# Refining a helical minibinder against a SnoaL-like protein

The target is a SnoaL-like domain-containing protein from the fungus Pseudocercospora. Its binding site spans several β-strands and neighbouring loops, mixing hydrophobic and charged side chains.

Target sequence: MLTANPIHQVEIARQDSSIKPVLPLTDALDGLSAEGQIRGIMDSLIFVINNRVFDRASLPWTRFVPDFQAGTNIALPIRNSREVFDMFQTVAAACPDYKVTLSHAQILVDEEAGSAKVSWKGESVGLFPGITIPNIGVTEFERIDGRWWVSRSDDIRGQGDYPHVADLTYLQAWSPGVD

Starting minibinder, 94 residues: MSRRRRERRERLEEKIEGLEEILEEIEENIEKLEDSDDEELRRLVAEFLMDIIEDAREFLRYFAEENDDFDDDEVERFERRFDEIWERLQELRD

The predicted pose of the binder on its target:
Amino acid sequence: MLTANPIHQVEIARQDSSIKPVLPLTDALDGLSAEGQIRGIMDSLIFVINNRVFDRASLPWTRFVPDFQAGTNIALPIRNSREVFDMFQTVAAACPDYKVTLSHAQILVDEEAGSAKVSWKGESVGLFPGITIPNIGVTEFERIDGRWWVSRSDDIRGQGDYPHVADLTYLQAWSPGVD
Amino acid sequence: MSRRRRERRERLEEKIEGLEEILEEIEENIEKLEDSDDEELRRLVAEFLMDIIEDAREFLRYFAEENDDFDDDEVERFERRFDEIWERLQELRD
Repeated sequence: MLTANPIHQVEIARQDSSIKPVLPLTDALDGLSAEGQIRGIMDSLIFVINNRVFDRASLPWTRFVPDFQAGTNIALPIRNSREVFDMFQTVAAACPDYKVTLSHAQILVDEEAGSAKVSWKGESVGLFPGITIPNIGVTEFERIDGRWWVSRSDDIRGQGDYPHVADLTYLQAWSPGVD
Repeated sequence: MSRRRRERRERLEEKIEGLEEILEEIEENIEKLEDSDDEELRRLVAEFLMDIIEDAREFLRYFAEENDDFDDDEVERFERRFDEIWERLQELRD
């Protein structure tokens, strides 16, 4: 009569302790070296922002740890992967011409620690008319069960996260198509 | 010169070059703003770029701590350039 099975709860808890994210299918980065996976994550991030392909079930978002953090010295820190997804989606919607590029990235992998850092330089356009905003930062990665994941990012603009995100009204006022 | 020493030097030069390019782009923006007759645009962009300069100081400190080869005189030179850019941005803001 009592068929409630605590094994399902225990198995879920045991899987949680393994720190092995469950993905429904393999992705294009599986089988690549640490450096290859990291480059693929960074390239896919730039691609989805610039092409407005915001889908949390696709790369790069499926390679962000759930407790991803972005450091800030001015605004509330980004505390999870959903918040970073939402931030980029909001900026991209408010600024139709917003685009980002990376011109340099240096990857340093510590295979024994299962950690990596990427020091990068980039630029964005489309926040202000005729202005190119430079950016540099450091993005950190962790290896979890053979896969590399974004765990933290601090950039010049991202340390404040776009300290103007709460004041996007001004950015929208510069958008074309106003009567 | 050994290959390892050459590769380390090249990596350090790339990191410095990236920061210098950032500052050059900010200086180009300052020149565009100085030519603009839109006072509100000048103020808002200057405030944005000032935040970037503050973050660049933190990035330089992080970078210098991670690279013992980075000369303290180079840090001071960058800090003076940050101060000069900051003053120009303050004037554009007000």

All structures and binding effects described here are computed predictions rather than measurements. Residues numbered above 100 belong to the target, and the others to the binder unless stated otherwise.

Two binder helices form the starting interface. Helix 1 runs past target K121 and the stretch from G130 to I136, while helix 2 meets F128, W174 and the region around R157. Each mutant is made from the running best, initially the starting design, and compared with it.

## G18D

G18, in helix 1, has no lasting contact with the target. With aspartate here, the modelled interface improves greatly, and this mutant becomes the running best.

D18 hydrogen-bonds to target H104 and rests against K121 and I136. The binder shifts, adding hydrogen bonds from K15 to target S119 and from D55 to the G158 backbone. A short polar side chain probably helps by reaching partners that glycine cannot.

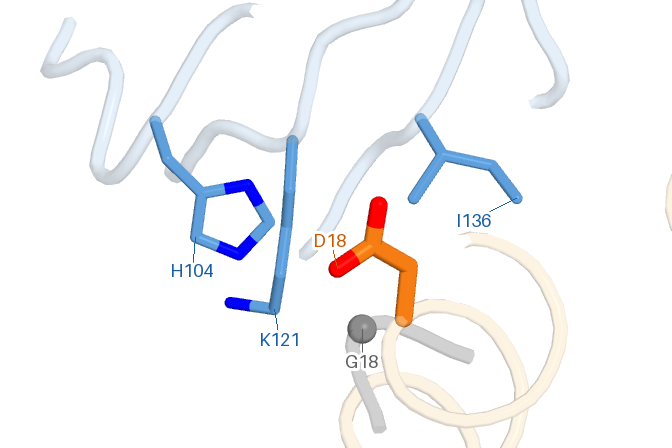
G18D beside target H104, K121 and I136, with the old residue in gray, the new one in orange and target residues in blue. Each close-up shows one of several predicted models, with close polar atoms joined by dashes; a bond that most other predictions lack is treated as absent in the text.

## L41M

L41, early in helix 2, lies against target F128. The modelled interface deteriorates with methionine, so leucine stays. M41 touches target W174 instead, suggesting that the flexible chain gives up a more useful contact than it gains.

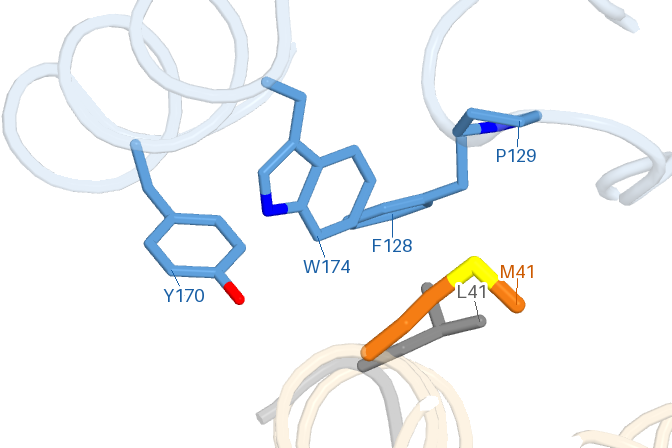
L41M with target F128, P129, Y170 and W174.

## V45F

One turn along, V45 contacts target F128 and I131. When it becomes phenylalanine, the modelled interface deteriorates, and the substitution is dropped. The ring keeps both partners and adds I133, so the contacts do not explain the result, though its bulk may be awkward here.

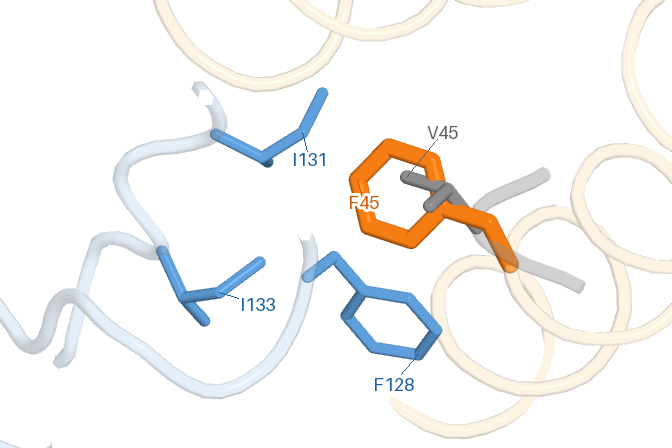
V45F with target F128, I131 and I133.

## I52V + D55E

In helix 2, I52 touches target R157, while D55 touches I156, hydrogen-bonds to the G158 backbone and sits near the like-charged D161. The modelled interface is essentially unchanged by this pair, and the running best stands.

V52 only grazes the target, whereas E55 reaches target I74 and bonds to the backbones of R157 and G158. A loss at one position may offset a gain at the other.

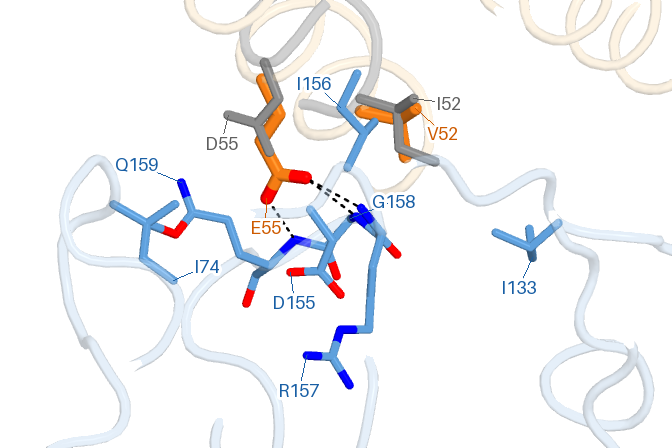
I52V + D55E with target I74, I156, R157 and G158.

## E25D

E25, in helix 1, forms a salt bridge with target K121 and lies against P134 and the like-charged E123. Shortening it to aspartate makes the modelled interface deteriorate, so E25 remains.

D25 keeps the salt bridge and stays near the charge of E123, but binder E21 loses its own bridge to K121. The shorter acid may disturb how the two share that lysine without relieving the repulsion.

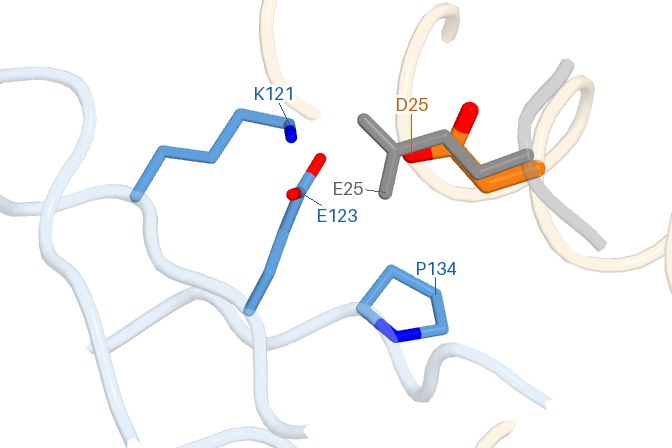
E25D with target K121, E123 and P134.

## I22V + E25Q + L49N + I52M

In helix 1, I22 contacts target P134, N135, I136 and I156, and E25 pairs with K121 near E123. In helix 2, L49 brushes target I133 and I52 touches R157. The modelled interface improves markedly, and all four substitutions enter the running best.

V22 now meets target K121 and P134, Q25 meets T132 and P134, and N49 remains marginal. M52 spreads across I133, P134, I156 and R157. Removing a negative charge near E123 and extending hydrophobic contact plausibly outweigh the hydrogen bonds lost by K15 and D55, but no single substitution can take the credit.

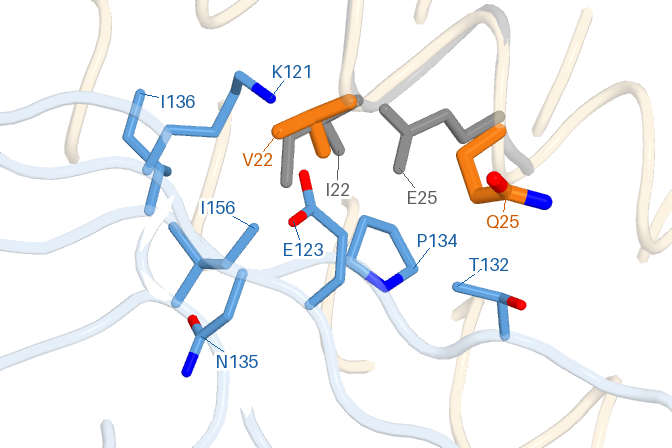
I22V and E25Q with target K121, E123, T132, P134 and I136.

## V22I + L41F + R43E + E66K

V22 sits against target K121 and P134, and L41 against F128. Elsewhere in helix 2, R43 has no stable partner and E66 skims target K117. With these four substitutions the modelled interface deteriorates, and none is kept.

I22 regains target N135 and I136, and F41 touches F128, P129, I131 and W174. Neither E43 nor K66 engages the target. Packing lost between D18 and target H104, and between L33 and I131, may matter, but the cause cannot be isolated.

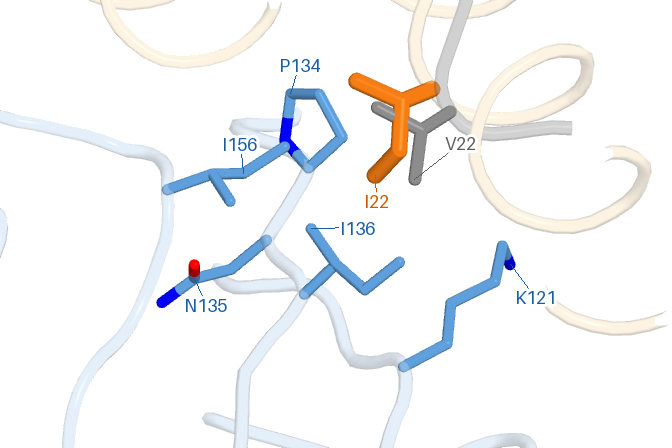
V22I with target K121, P134, N135, I136 and I156.

## F48Q + D51Y

Midway along helix 2, F48 contacts target F128, I133 and R157, and D51 forms a salt bridge with R157. The modelled interface holds about level, leaving the running best as it is.

Q48 hydrogen-bonds to the target's R157 backbone, Y51 lies against G158 and Q159, and D55 recovers its bond to G158. These interactions seem to compensate for the lost packing and charge pair.

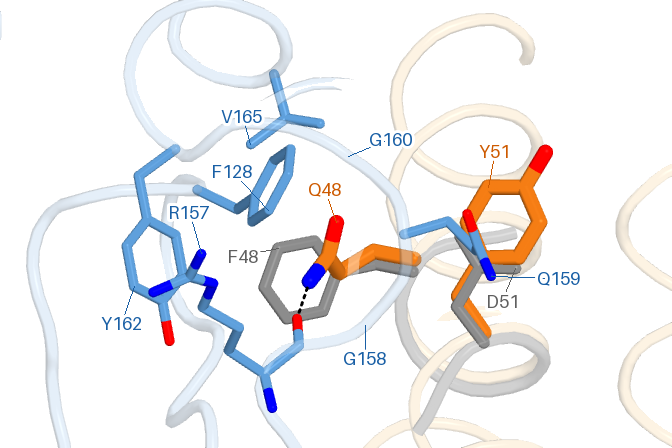
F48Q + D51Y with target F128, R157, G158 and Q159.

## V45I + F48L

V45 touches target F128 and I131, next to F48 on F128, I133 and R157. Here the modelled interface improves, and both substitutions are carried forward.

I45 keeps the partners of valine, while L48 contacts target F128, I133 and Y162. On helix 1, K15 gains hydrogen bonds to S119 and the H104 backbone. The aliphatic pair may fit this hydrophobic patch in a way that seats both helices better.

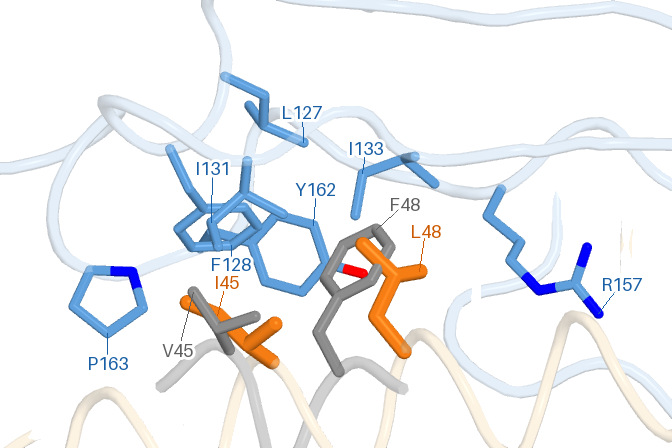
V45I + F48L with target F128, I131, I133, R157 and Y162.

## I45R + D51K

I45 rests on target F128 and I131, and D51 pairs with R157. The modelled interface deteriorates severely with these two positive charges, and the mutant is discarded.

No reliable binding position emerges, so new contacts cannot be assigned. Arginine probably brings charge into a hydrophobic patch, while lysine would repel target R157.

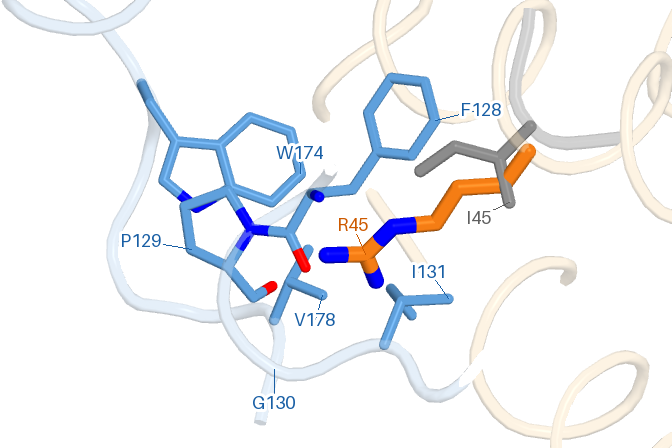
I45R, overlaid on the earlier design's pose, with target F128, I131 and W174.

## E54P

E54 lies within helix 2 and makes no persistent target contact. With proline, the modelled interface deteriorates sharply, so glutamate stays.

P54 has no partner either, but L44 loses target Y162 and P163, and D51 loses a hydrogen bond to R157. Proline lacks the backbone NH needed for helical hydrogen bonding and likely distorts the helix that presents these residues.

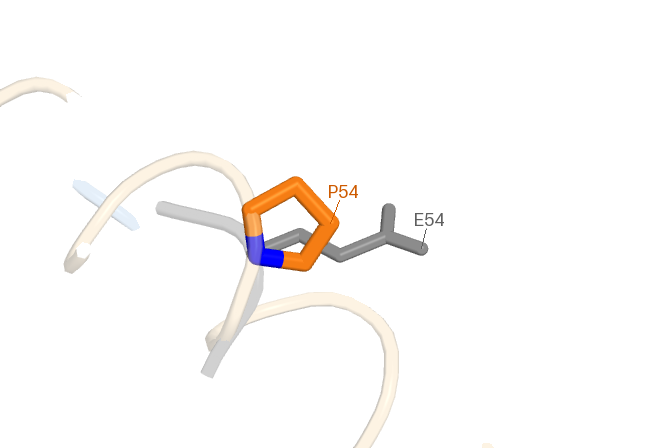
E54P, with the old binder overlaid on the new pose and no target residue near enough to draw.

## N49F + M52T + F59Y + Y62N

Along helix 2, N49 grazes target I133 and P134, and M52 covers I133 to N135 and R157. F59 lies on target S119 and I136 to V138, and Y62 on K117 and V138. The modelled interface deteriorates greatly, and the set is rejected.

In a shifted pose, F49 touches target P134, T52 only I156, and Y59 both I136 and I156, while N62 disengages. Shrinking the side chains at 52 and 62 plausibly strips packing from the strands, although any of the four could contribute.

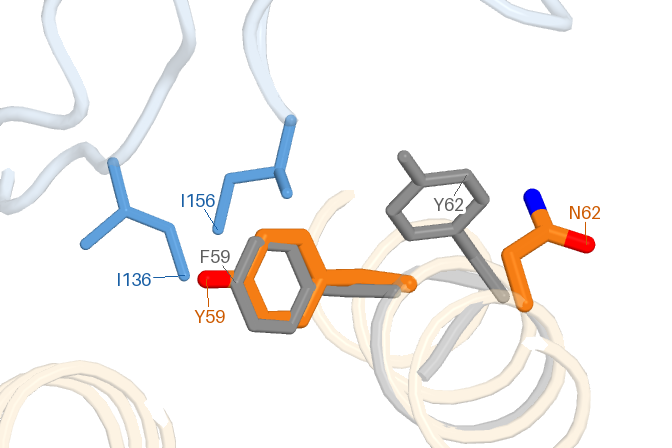
F59Y and Y62N with target I136 and I156, the old binder overlaid on the new pose.

## L48F

L48 contacts target F128, I133 and Y162. Restoring phenylalanine makes the modelled interface deteriorate steeply, so leucine is retained.

F48 keeps only I133, and nearby L44 loses target Y162 and P163. This single substitution shows that leucine is favored over phenylalanine when position 45 is isoleucine, perhaps because the ring crowds its neighbours.

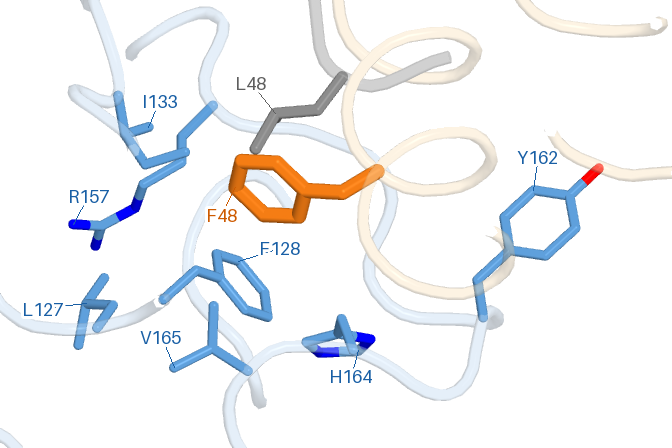
L48F with target F128, I133, R157 and Y162.

## K15S + Y62N

K15, in helix 1, touches target Q106 and hydrogen-bonds to S119 and the H104 backbone. Y62 covers target K117 and V138. The modelled interface deteriorates substantially, and neither substitution is adopted.

S15 bonds only to Q106, and N62 again has no steady partner. Both replacements are probably too short to reach the original partners, though their effects cannot be separated.

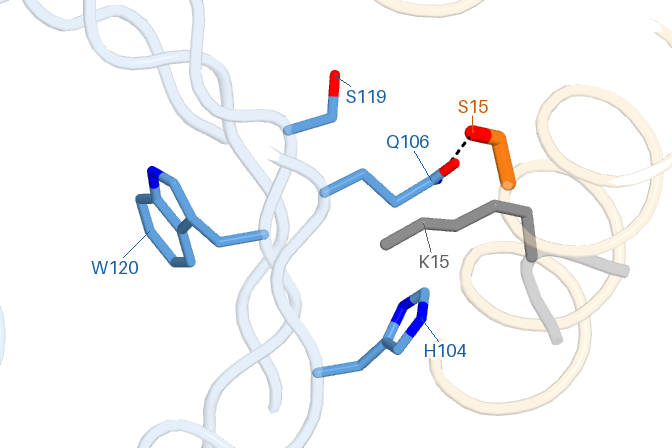
K15S with target H104, Q106, S119 and W120.

## F63W

F63, late in helix 2, touches target S119. With tryptophan the modelled interface deteriorates, and F63 stays. W63 finds no stable contact, the binder moves, and K15 loses its hydrogen bonds to target H104 and S119. The larger ring may displace this end of the helical pair.

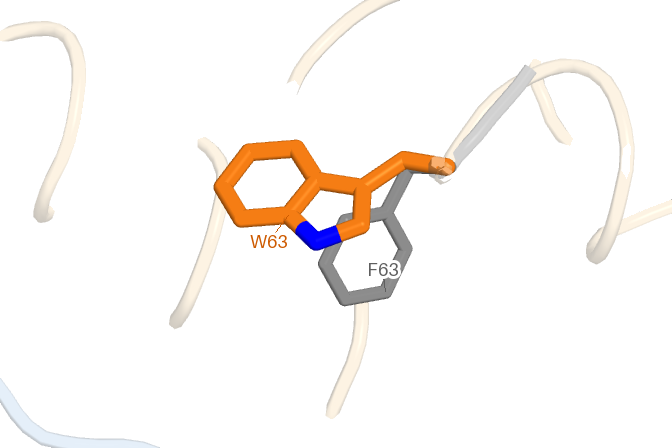
F63W, with the old binder overlaid on the new pose and no target residue within drawing range.

## D37E

D37 sits in the loop between the helices, without a regular target contact. On lengthening it to glutamate, the modelled interface deteriorates heavily, so aspartate is kept.

E37 also lacks a partner, yet L44 loses target P163, and L48 and M52 lose I133. Local contacts offer no explanation, but an altered loop might reposition helix 2.

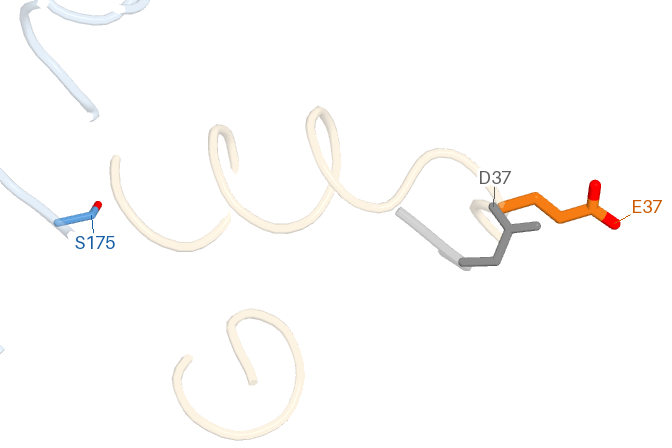
D37E with target S175.

## N29L + L44E + L48F + D55V

N29, in helix 1, hydrogen-bonds to the target's T132 backbone. L44 and L48 share target F128 and Y162, and D55 forms a salt bridge with R157. The modelled interface deteriorates drastically, and the running best is unchanged.

The binder cannot be placed with confidence. Likely causes include the removal of polar partners for the target, a charge facing the hydrophobic patch, and L48F, which is unfavorable on its own.

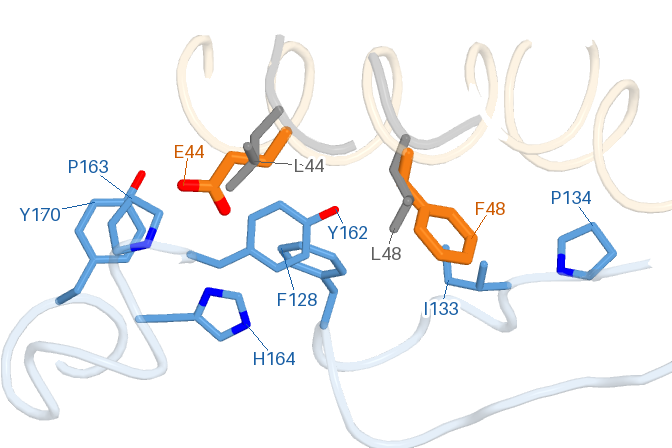
L44E and L48F, overlaid on the earlier design's pose, with target F128, I133, Y162 and P163.

## The resulting design

The best design overall is the V45I + F48L mutant, which carries G18D + I22V + E25Q + V45I + F48L + L49N + I52M relative to the start. Its modelled interface is greatly improved and is predicted with confidence.

Final sequence: MSRRRRERRERLEEKIEDLEEVLEQIEENIEKLEDSDDEELRRLIAELNMDMIEDAREFLRYFAEENDDFDDDEVERFERRFDEIWERLQELRD

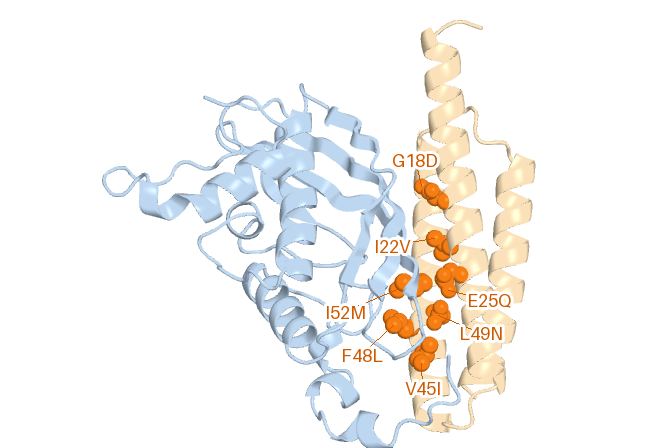
The whole final complex, with the target in pale blue, the binder in pale orange and side chains that differ from the start as orange spheres.

## What this target wants from a binder

On helix 1, the predictions favor polar side chains facing target H104, S119 and K121. Aspartate at 18 has the clearest support, accompanied by a long hydrogen-bond donor at 15 and an acid at 21. Valine at 22 and neutral glutamine at 25 suit the area around target P134, although their benefit is seen only together with N49 and M52.

On helix 2, the predictions favor branched aliphatic residues at 41, 44, 45 and 48 around target F128, and a long hydrophobic chain at 52 across I133 and P134. Acids at 51 and 55 complement target R157, although Q48 with Y51 does about as well as F48 with D51 in an earlier background. Aromatic residues at 59, 62 and 63 cover the strands.

The models argue against phenylalanine at 45, or at 48 beside I45, as well as methionine at 41, aspartate at 25 and tryptophan at 63. They also disfavor combinations that put charge at 44 or 45 or shorten the side chains at 15 and 62. Even away from the target, they favor keeping D37 in the loop and proline out of the middle of helix 2.